# Mutational analysis of an antibody designed against a Clr5 domain-containing protein

The target is a Clr5 domain-containing protein from Sclerotiniaceae.

Target sequence: METQTIEFTVEQLLDLHRYWITELFIMDKKSEEEIVNLLHHHQINITSHTLHSYLSNWNLLTPRKR

Starting antibody Fv, with the heavy chain (HC) and light chain (LC) each numbered sequentially: VH: QVQLQESGPGLVKPSETLSLTCTVSGGSISSSRYLWGWIRQPPGKGLEWIGSIYYSGITGYNPSLKSRVTISVDTSKNQFSLKMNSMTAADTAVYYCARIGPVRVRRGGYTWTYVIDYWGQGTLVTVSS VL: QSALTQPPSVSGAPGQRVAISCTGSSANLGSDSYVHWYQQLPRTAPKLLIYGGSTRASGVPDRFSGSQSGTSASLVITGLQPEDEADYFCQSEDFFILLFVFGTGTKVTVL

Computed backbone of the complex, before any changes:
Amino acid sequence: METQTIEFTVEQLLDLHRYWITELFIMDKKSEEEIVNLLHHHQINITSHTLHSYLSNWNLLTPRKR
Amino acid sequence: QVQLQESGPGLVKPSETLSLTCTVSGGSISSSRYLWGWIRQPPGKGLEWIGSIYYSGITGYNPSLKSRVTISVDTSKNQFSLKMNSMTAADTAVYYCARIGPVRVRRGGYTWTYVIDYWGQGTLVTVSS
Amino acid sequence: QSALTQPPSVSGAPGQRVAISCTGSSANLGSDSYVHWYQQLPRTAPKLLIYGGSTRASGVPDRFSGSQSGTSASLVITGLQPEDEADYFCQSEDFFILLFVFGTGTKVTVL
């Protein structure tokens, strides 16, 4: 468990993992709750509200007729 | 098809700064998918990760080197760079640039890991007076 | 912080089996880490051989296999060929994809 101390903001961590989160949400069809739980498992402690706002900012919540 | 090419001086004097550039061709450095890394290998010895950069500027550094390393990206030139201060003879090595990309660990699953999937050919940097 | 430990060398005759161990600690090779293996032929850059503990990279013969358990991993070469003479490095990475740790390296010699 002893690792380098990481001084990243939540914004930086989500940006860094954008590709991975997008694949989970769009391609693997994981729910927002499932993705939040996976991120919590990896010690990225965000709320469902925060994830939702990032998915919105990334235009991933647009209706399927994009 | 993606190719990475290191460029920079092969000889650096003790205490001076190493500056290397990696030019990426056959693909874009401006990608949310990939990180871009530097690795070195002293002659006859093993590999040592130096650091990696995401195109947005987020960086990670080897803790043993962090105080004297800066990695930067220039998306307009499709390049990323390494600066390493205070070079000594112990820093003589082949320096590689690399692409770090995601792969699925198991088909049909959602577990991911990141691998170094492309390496430059490497450039020897000798630190000598 | 510390490199993953590998034996400095292993050897075998053509057709034999060799195994390379890769040992870490919970800090650099724990339950959230995957081990990757790279082959470095003489005077060349390394190339990806095995990833995710056991998955072969594209074009890698099935005589190469990997496994991972606890804080250890293993690369096995069966049916050893002269072209397998190379250096082999294990590598772990963390979920944040910003901390990479290489093993000390193993030279495989084909007798």

All structures and outcomes here are computed rather than measured, so real binding may differ.

## 1. HC S56K

HC S56K, in CDR-H2, is predicted to destabilize the complex relative to the starting design, which remains the baseline. The serine hydrogen-bonds to target D15. Lysine replaces this bond with a salt bridge, and HC Y54 gains a hydrogen bond to the same aspartate. The charges are complementary, but a long, flexible side chain may cost more to hold in place than a short hydroxyl group.

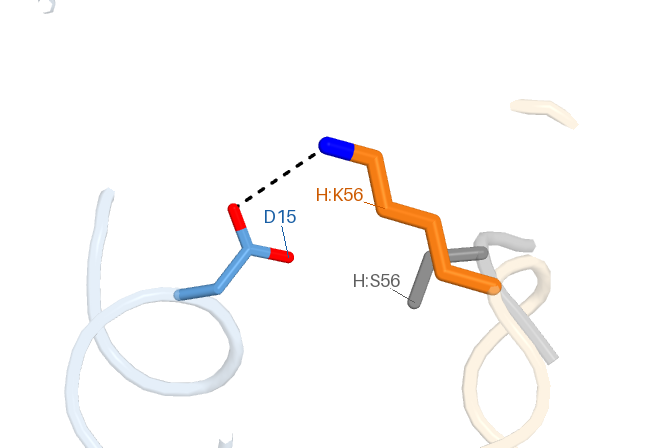
HC S56K beside target D15, with the old side chain in gray, the new one in orange and the target in blue. Only one of the repeated predictions is pictured each time, with dashes for its possible hydrogen bonds; a bond that most other predictions lack is treated as absent in the text.

## 2. HC I58K

The CDR-H2 mutation HC I58K is predicted to make the complex less stable and is discarded. Isoleucine lies against target F8 and Q12, whereas lysine leaves F8 and forms a salt bridge with D15. The antibody shifts, gaining hydrogen bonds to target L16, H17 and H42 but losing the links from HC S56 to D15, HC P102 to Y19 and HC R104 to D28. The new charge pair apparently cannot repay the disrupted contacts.

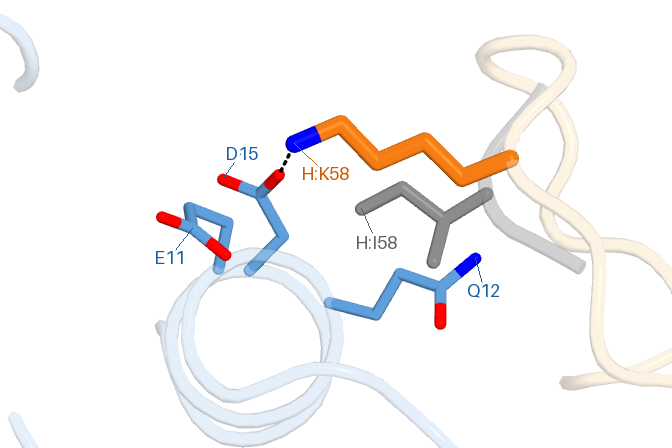
HC I58K with target E11, Q12 and D15, the old binder superimposed on the new pose.

## 3. HC Y114R

In CDR-H3, HC Y114R is predicted to stabilize the complex, and it enters the baseline. The tyrosine only grazes target W20, and the arginine makes similarly light contact with L16 and H17. Elsewhere, HC S32 comes to rest against target R18. Arginine offers reach and hydrogen-bond donors that may suit the histidine, although these faint contacts do not fully explain the gain.

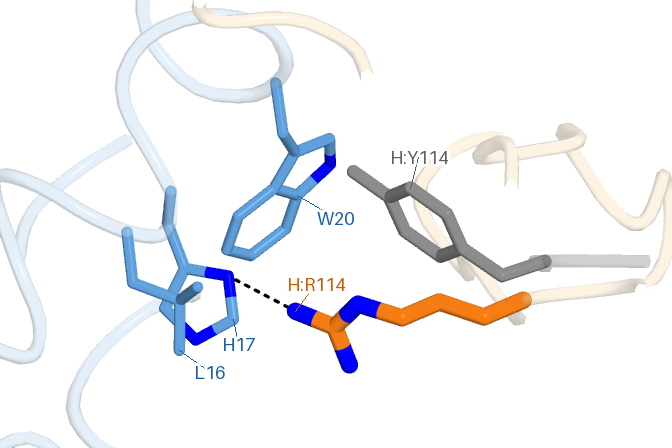
HC Y114R with target L16, H17 and W20.

## 4. LC F96E + LC I97N

Together, LC F96E + LC I97N are predicted to destabilize the complex, so the baseline stands. In CDR-L3, position 96 exchanges target H42 and I44 for I6 and Q43, while position 97 moves from brushing Q4 and F8 to lying against I6. LC D32 gains a hydrogen bond to target H41, but HC W112 loses Y19 and E23. Removing nonpolar surface from the loop is a plausible cause, though the two effects cannot be separated.

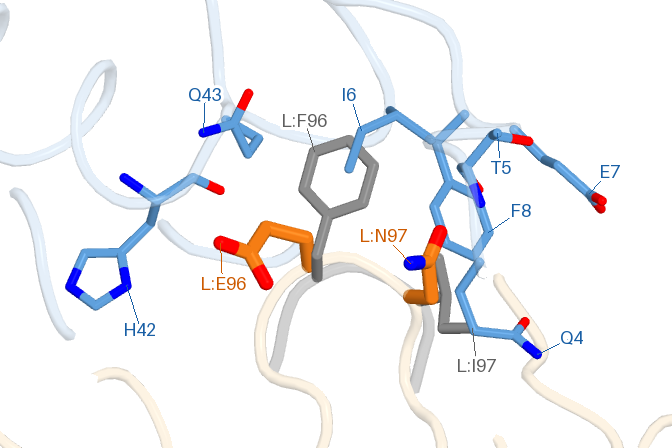
LC F96E + LC I97N near target I6, F8, H42 and Q43.

## 5. HC S32I + LC F96I

Stabilization is predicted for HC S32I + LC F96I, and both are carried forward. In CDR-H1, the isoleucine keeps the serine's contact with target R18 and extends to Y19. LC I96 retains target H42 and I44, adds W20, and hydrogen-bonds through its backbone to H17. A branched aliphatic side chain may fit among these rings better than phenylalanine, but either mutation could be responsible for the gain.

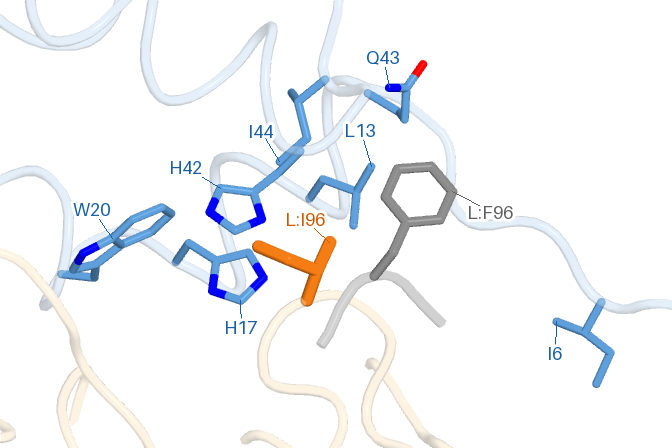
LC F96I among target H17, W20, H42 and I44.

## 6. HC T59M

HC T59M is predicted to destabilize the complex strongly and is not retained. Threonine and methionine alike make only marginal contact with target F8 from this CDR-H2 position. The hydrogen bond that HC R114 makes to target H17 in the current baseline disappears. These changes do not account for so large an effect, which might instead reflect a role for threonine in shaping the loop.

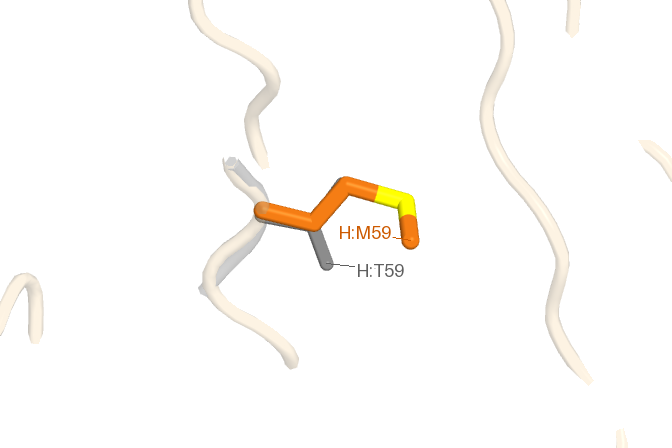
HC T59M, with no target residue near enough to be drawn.

## 7. HC G109E

With HC G109E, predicted stability is essentially unchanged, and the baseline keeps its glycine. This CDR-H3 residue just brushes target D28, while the glutamate finds no consistent partner. It probably points into solvent, where its charge neither helps nor interferes.

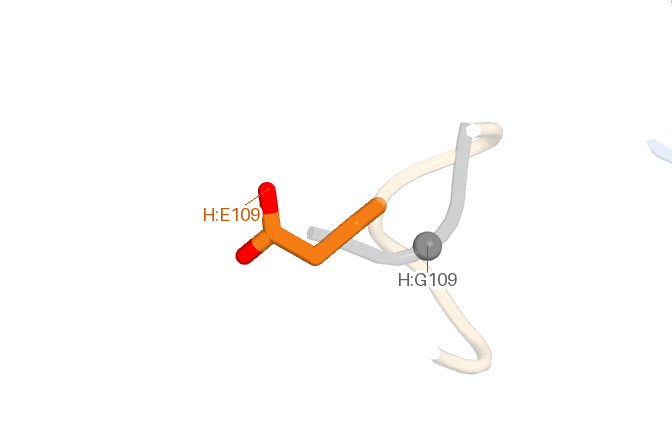
HC G109E, with no target residue within drawing range.

## 8. HC I32V

HC I32V has no appreciable predicted effect, so isoleucine stays. Valine lies against target R18 and Y19 just as isoleucine does. A small branched side chain seems sufficient to meet the arginine's aliphatic stem and the tyrosine ring.

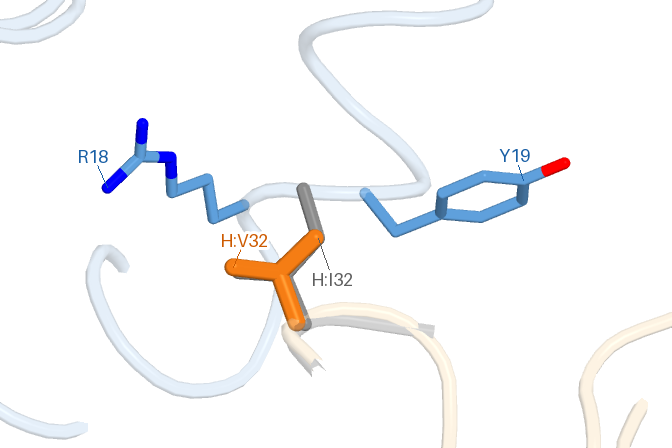
HC I32V against target R18 and Y19.

## 9. HC R33Q

The neighboring CDR-H1 mutation, HC R33Q, is predicted to be neutral and is not adopted. Both arginine and glutamine rest on target Y19. The contact therefore appears to depend on side-chain surface more than on positive charge.

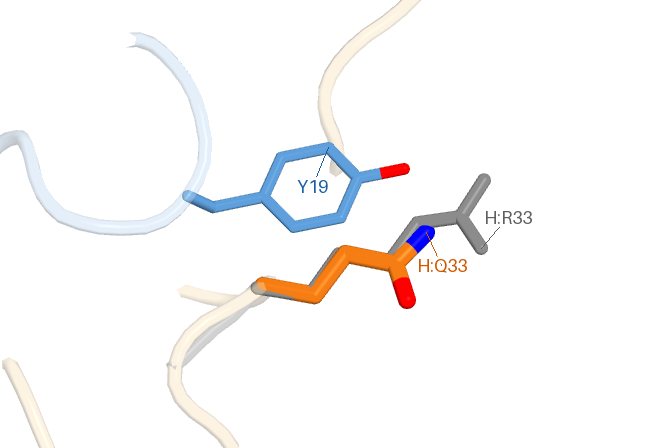
HC R33Q beside target Y19.

## 10. LC I96S

A less stable complex is predicted for LC I96S, leaving the baseline intact. Serine gives up the close contacts with target W20, H42 and I44 and the backbone hydrogen bond to H17, and merely skims T5, F8, L13 and H42. HC R114 also loses its bond to H17. A small polar residue probably leaves this largely hydrophobic site underfilled.

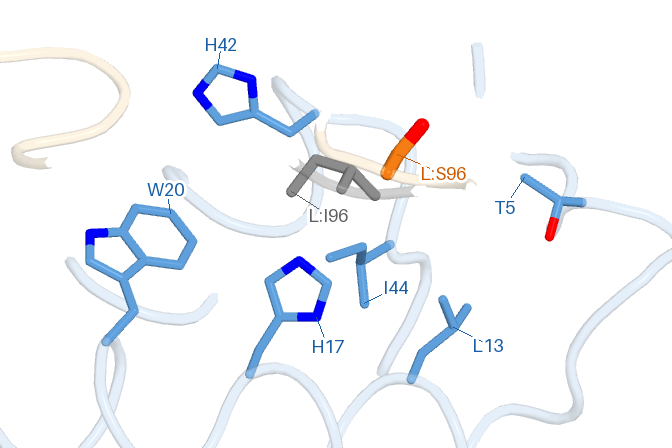
LC I96S with target H17, W20, H42 and I44.

## 11. HC I58L + LC L98K

HC I58L + LC L98K is predicted to destabilize the complex severely, and neither mutation is kept. In the baseline, HC I58 touches target F8, Q12, D15 and L16, and LC L98 in CDR-L3 shares F8 and L16. The mutant docks differently, with HC L58 against target W20 and H42 and LC K98 against Y19 and E23. Placing a charge on the nonpolar F8 and L16 patch may force this rearrangement, although the altered branching at HC 58 could contribute.

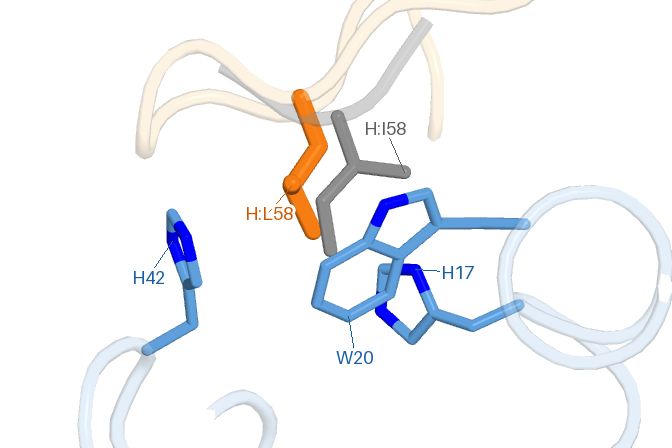
HC I58L with target H17, W20 and H42, the old binder overlaid on the new pose.

## 12. HC I32F + LC I97R

Predicted stability holds about level with HC I32F + LC I97R, and the baseline is unchanged. HC F32 preserves the contacts with target R18 and Y19. LC 97 stays peripheral, grazing target F8 as isoleucine and I6, F8 and Q43 as arginine. HC R114 gains a hydrogen bond to the target L16 backbone. Both mutated sites seem to have room for larger residues, unless opposing effects cancel.

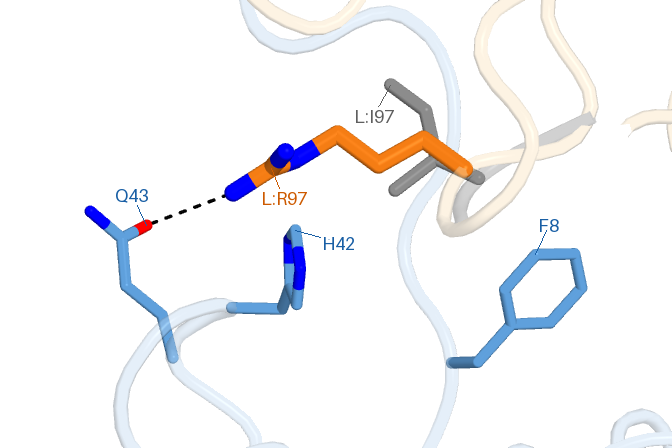
LC I97R near target F8, H42 and Q43.

## 13. HC R104N

HC R104N, in CDR-H3, is predicted to destabilize the complex and is set aside. Arginine forms a salt bridge with target D28, whereas the shorter, neutral asparagine makes no lasting contact. LC I96 also loses target W20. The acidic surface around target E23 and D28 seems to call for a long, positively charged partner.

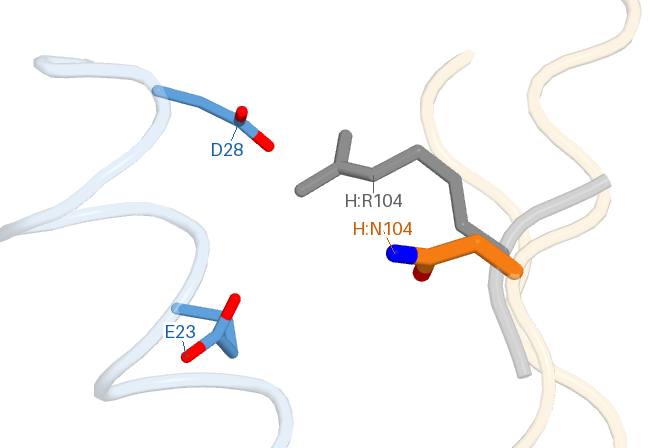
HC R104N with target E23 and D28.

## 14. HC Y54F + HC R104F

A large loss of stability is predicted for HC Y54F + HC R104F, so the baseline is retained. In CDR-H2, HC F54 still lies against target D15 and L16, but without the hydroxyl it lacks the hydrogen bond to the D15 backbone. HC F104 loses the salt bridge to target D28 and finds no substitute. HC I58 also parts from target D15, and LC I96 from W20. The penalty exceeds that of design 13, but either the missing hydroxyl or the different residue at HC 104 could explain this.

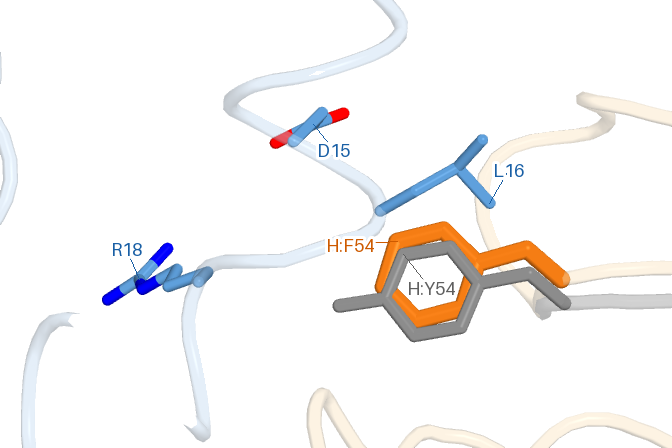
HC Y54F with target D15, L16 and R18.

## 15. HC R33T + HC I58S

The pair HC R33T + HC I58S is predicted to destabilize the complex markedly and is dropped. HC T33 maintains contact with target Y19. HC S58 keeps target L16 and hydrogen-bonds to D15, but abandons F8 and Q12, and LC L98 loses F8 as well. Since HC 33 tolerates glutamine, uncovering F8 is the likelier cause, though threonine is not tested alone.

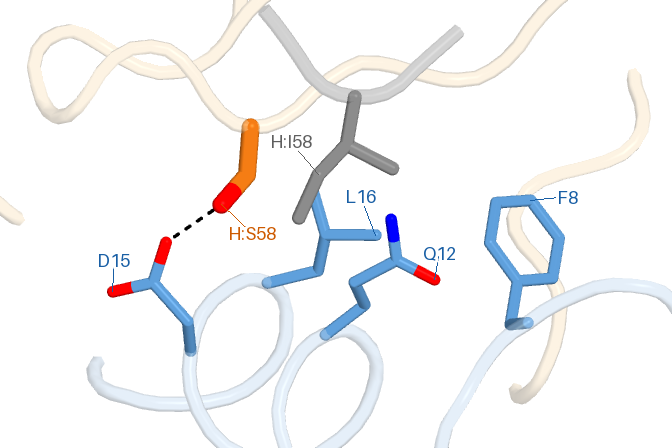
HC I58S with target F8, Q12, D15 and L16.

## 16. HC R33K + LC I96L

HC R33K + LC I96L leaves predicted stability much as it is and does not replace the baseline. HC K33 rests on target Y19 as arginine does. LC L96 keeps target I44 but loses W20, H42 and the backbone bond to H17. New hydrogen bonds, from the LC F95 backbone to target H17 and from HC R114 to the target L16 backbone, may compensate.

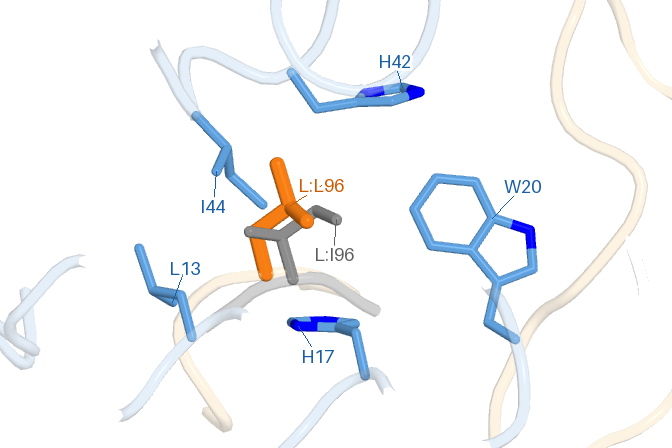
LC I96L among target L13, H17, W20, H42 and I44.

## 17. LC F95R

In CDR-L3, LC F95R is predicted to destabilize the complex, so phenylalanine remains. Its ring lies against target H17 and W20, while arginine makes no persistent contact and the antibody adopts another orientation. Contact between these rings probably helps to position the light chain.

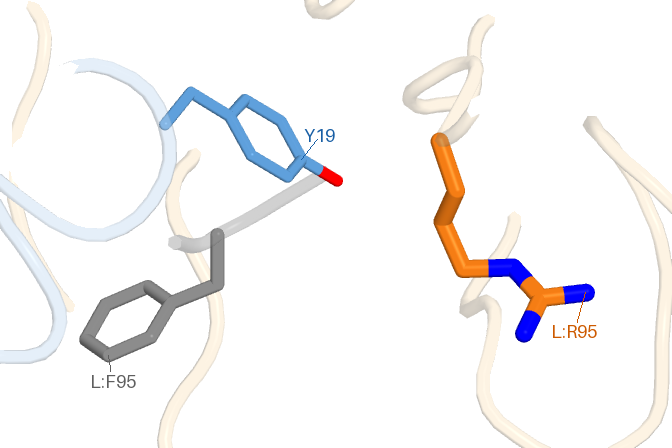
LC F95R with target Y19, the old binder superimposed on the new pose.

## 18. HC W112F

The CDR-H3 mutation HC W112F is predicted to stabilize the complex and becomes part of the baseline. Tryptophan touches target Y19, W20 and E23, and phenylalanine keeps W20 and E23. HC Y110 gains contact with target D28, while HC R114 loses its hydrogen bond to H17. The smaller ring may let the loop settle more comfortably, although the contacts alone do not explain the gain.

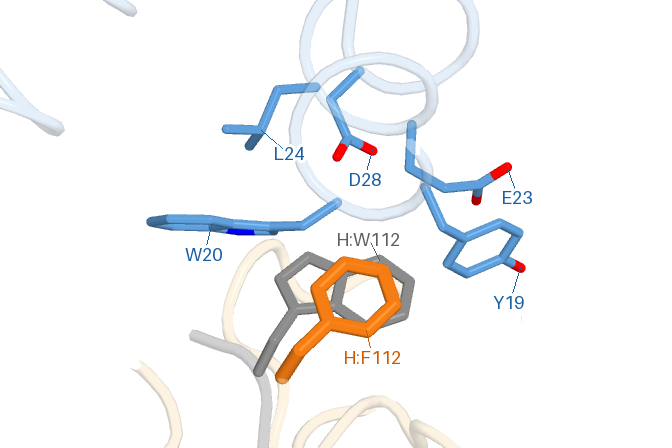
HC W112F with target Y19, W20, E23, L24 and D28.

## The final design and the target's preferences

Design 18 is the best overall, carrying HC S32I + HC W112F + HC Y114R + LC F96I. Its interface is modelled with confidence, and the complex is predicted to be much more stable than the starting one.

Final sequence: VH: QVQLQESGPGLVKPSETLSLTCTVSGGSISSIRYLWGWIRQPPGKGLEWIGSIYYSGITGYNPSLKSRVTISVDTSKNQFSLKMNSMTAADTAVYYCARIGPVRVRRGGYTFTRVIDYWGQGTLVTVSS VL: QSALTQPPSVSGAPGQRVAISCTGSSANLGSDSYVHWYQQLPRTAPKLLIYGGSTRASGVPDRFSGSQSGTSASLVITGLQPEDEADYFCQSEDFIILLFVFGTGTKVTVL

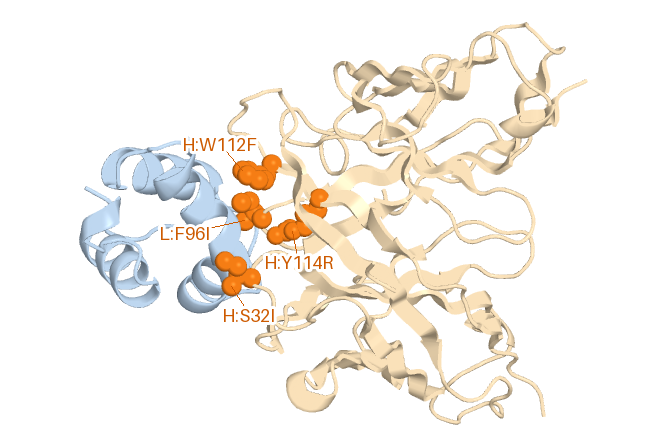
The final complex, with the target in pale blue, the binder in pale orange and side chains that differ from the start as orange spheres.

The predictions favor hydrophobic and aromatic contact across the target helix that bears L16, Y19 and W20, and on the adjoining loop residues. HC I58 and LC L98 cover target F8 and L16, LC F95 meets H17 and W20, and an aliphatic residue at LC 96 reaches I44. Phenylalanine is preferred to tryptophan at HC 112, against target W20 and E23. Target Y19 is less demanding, accepting isoleucine, valine or phenylalanine at HC 32 and arginine, glutamine or lysine at HC 33.

The favored polar contacts are specific. Target D15 is served by the hydroxyls of HC Y54 and HC S56, and target E23 and D28 by salt bridges from HC R104. Arginine is also preferred to tyrosine at HC 114, even though its hydrogen bond to target H17 is absent from the final model.

The predictions argue against lysine at HC 56 or HC 58, despite the salt bridge to target D15, and against methionine at HC 59 or loss of the charge at HC 104. They also disfavor polar or charged replacements at HC 58, LC 95, LC 96 and LC 98, although the evidence for LC 98 comes only from a double mutant.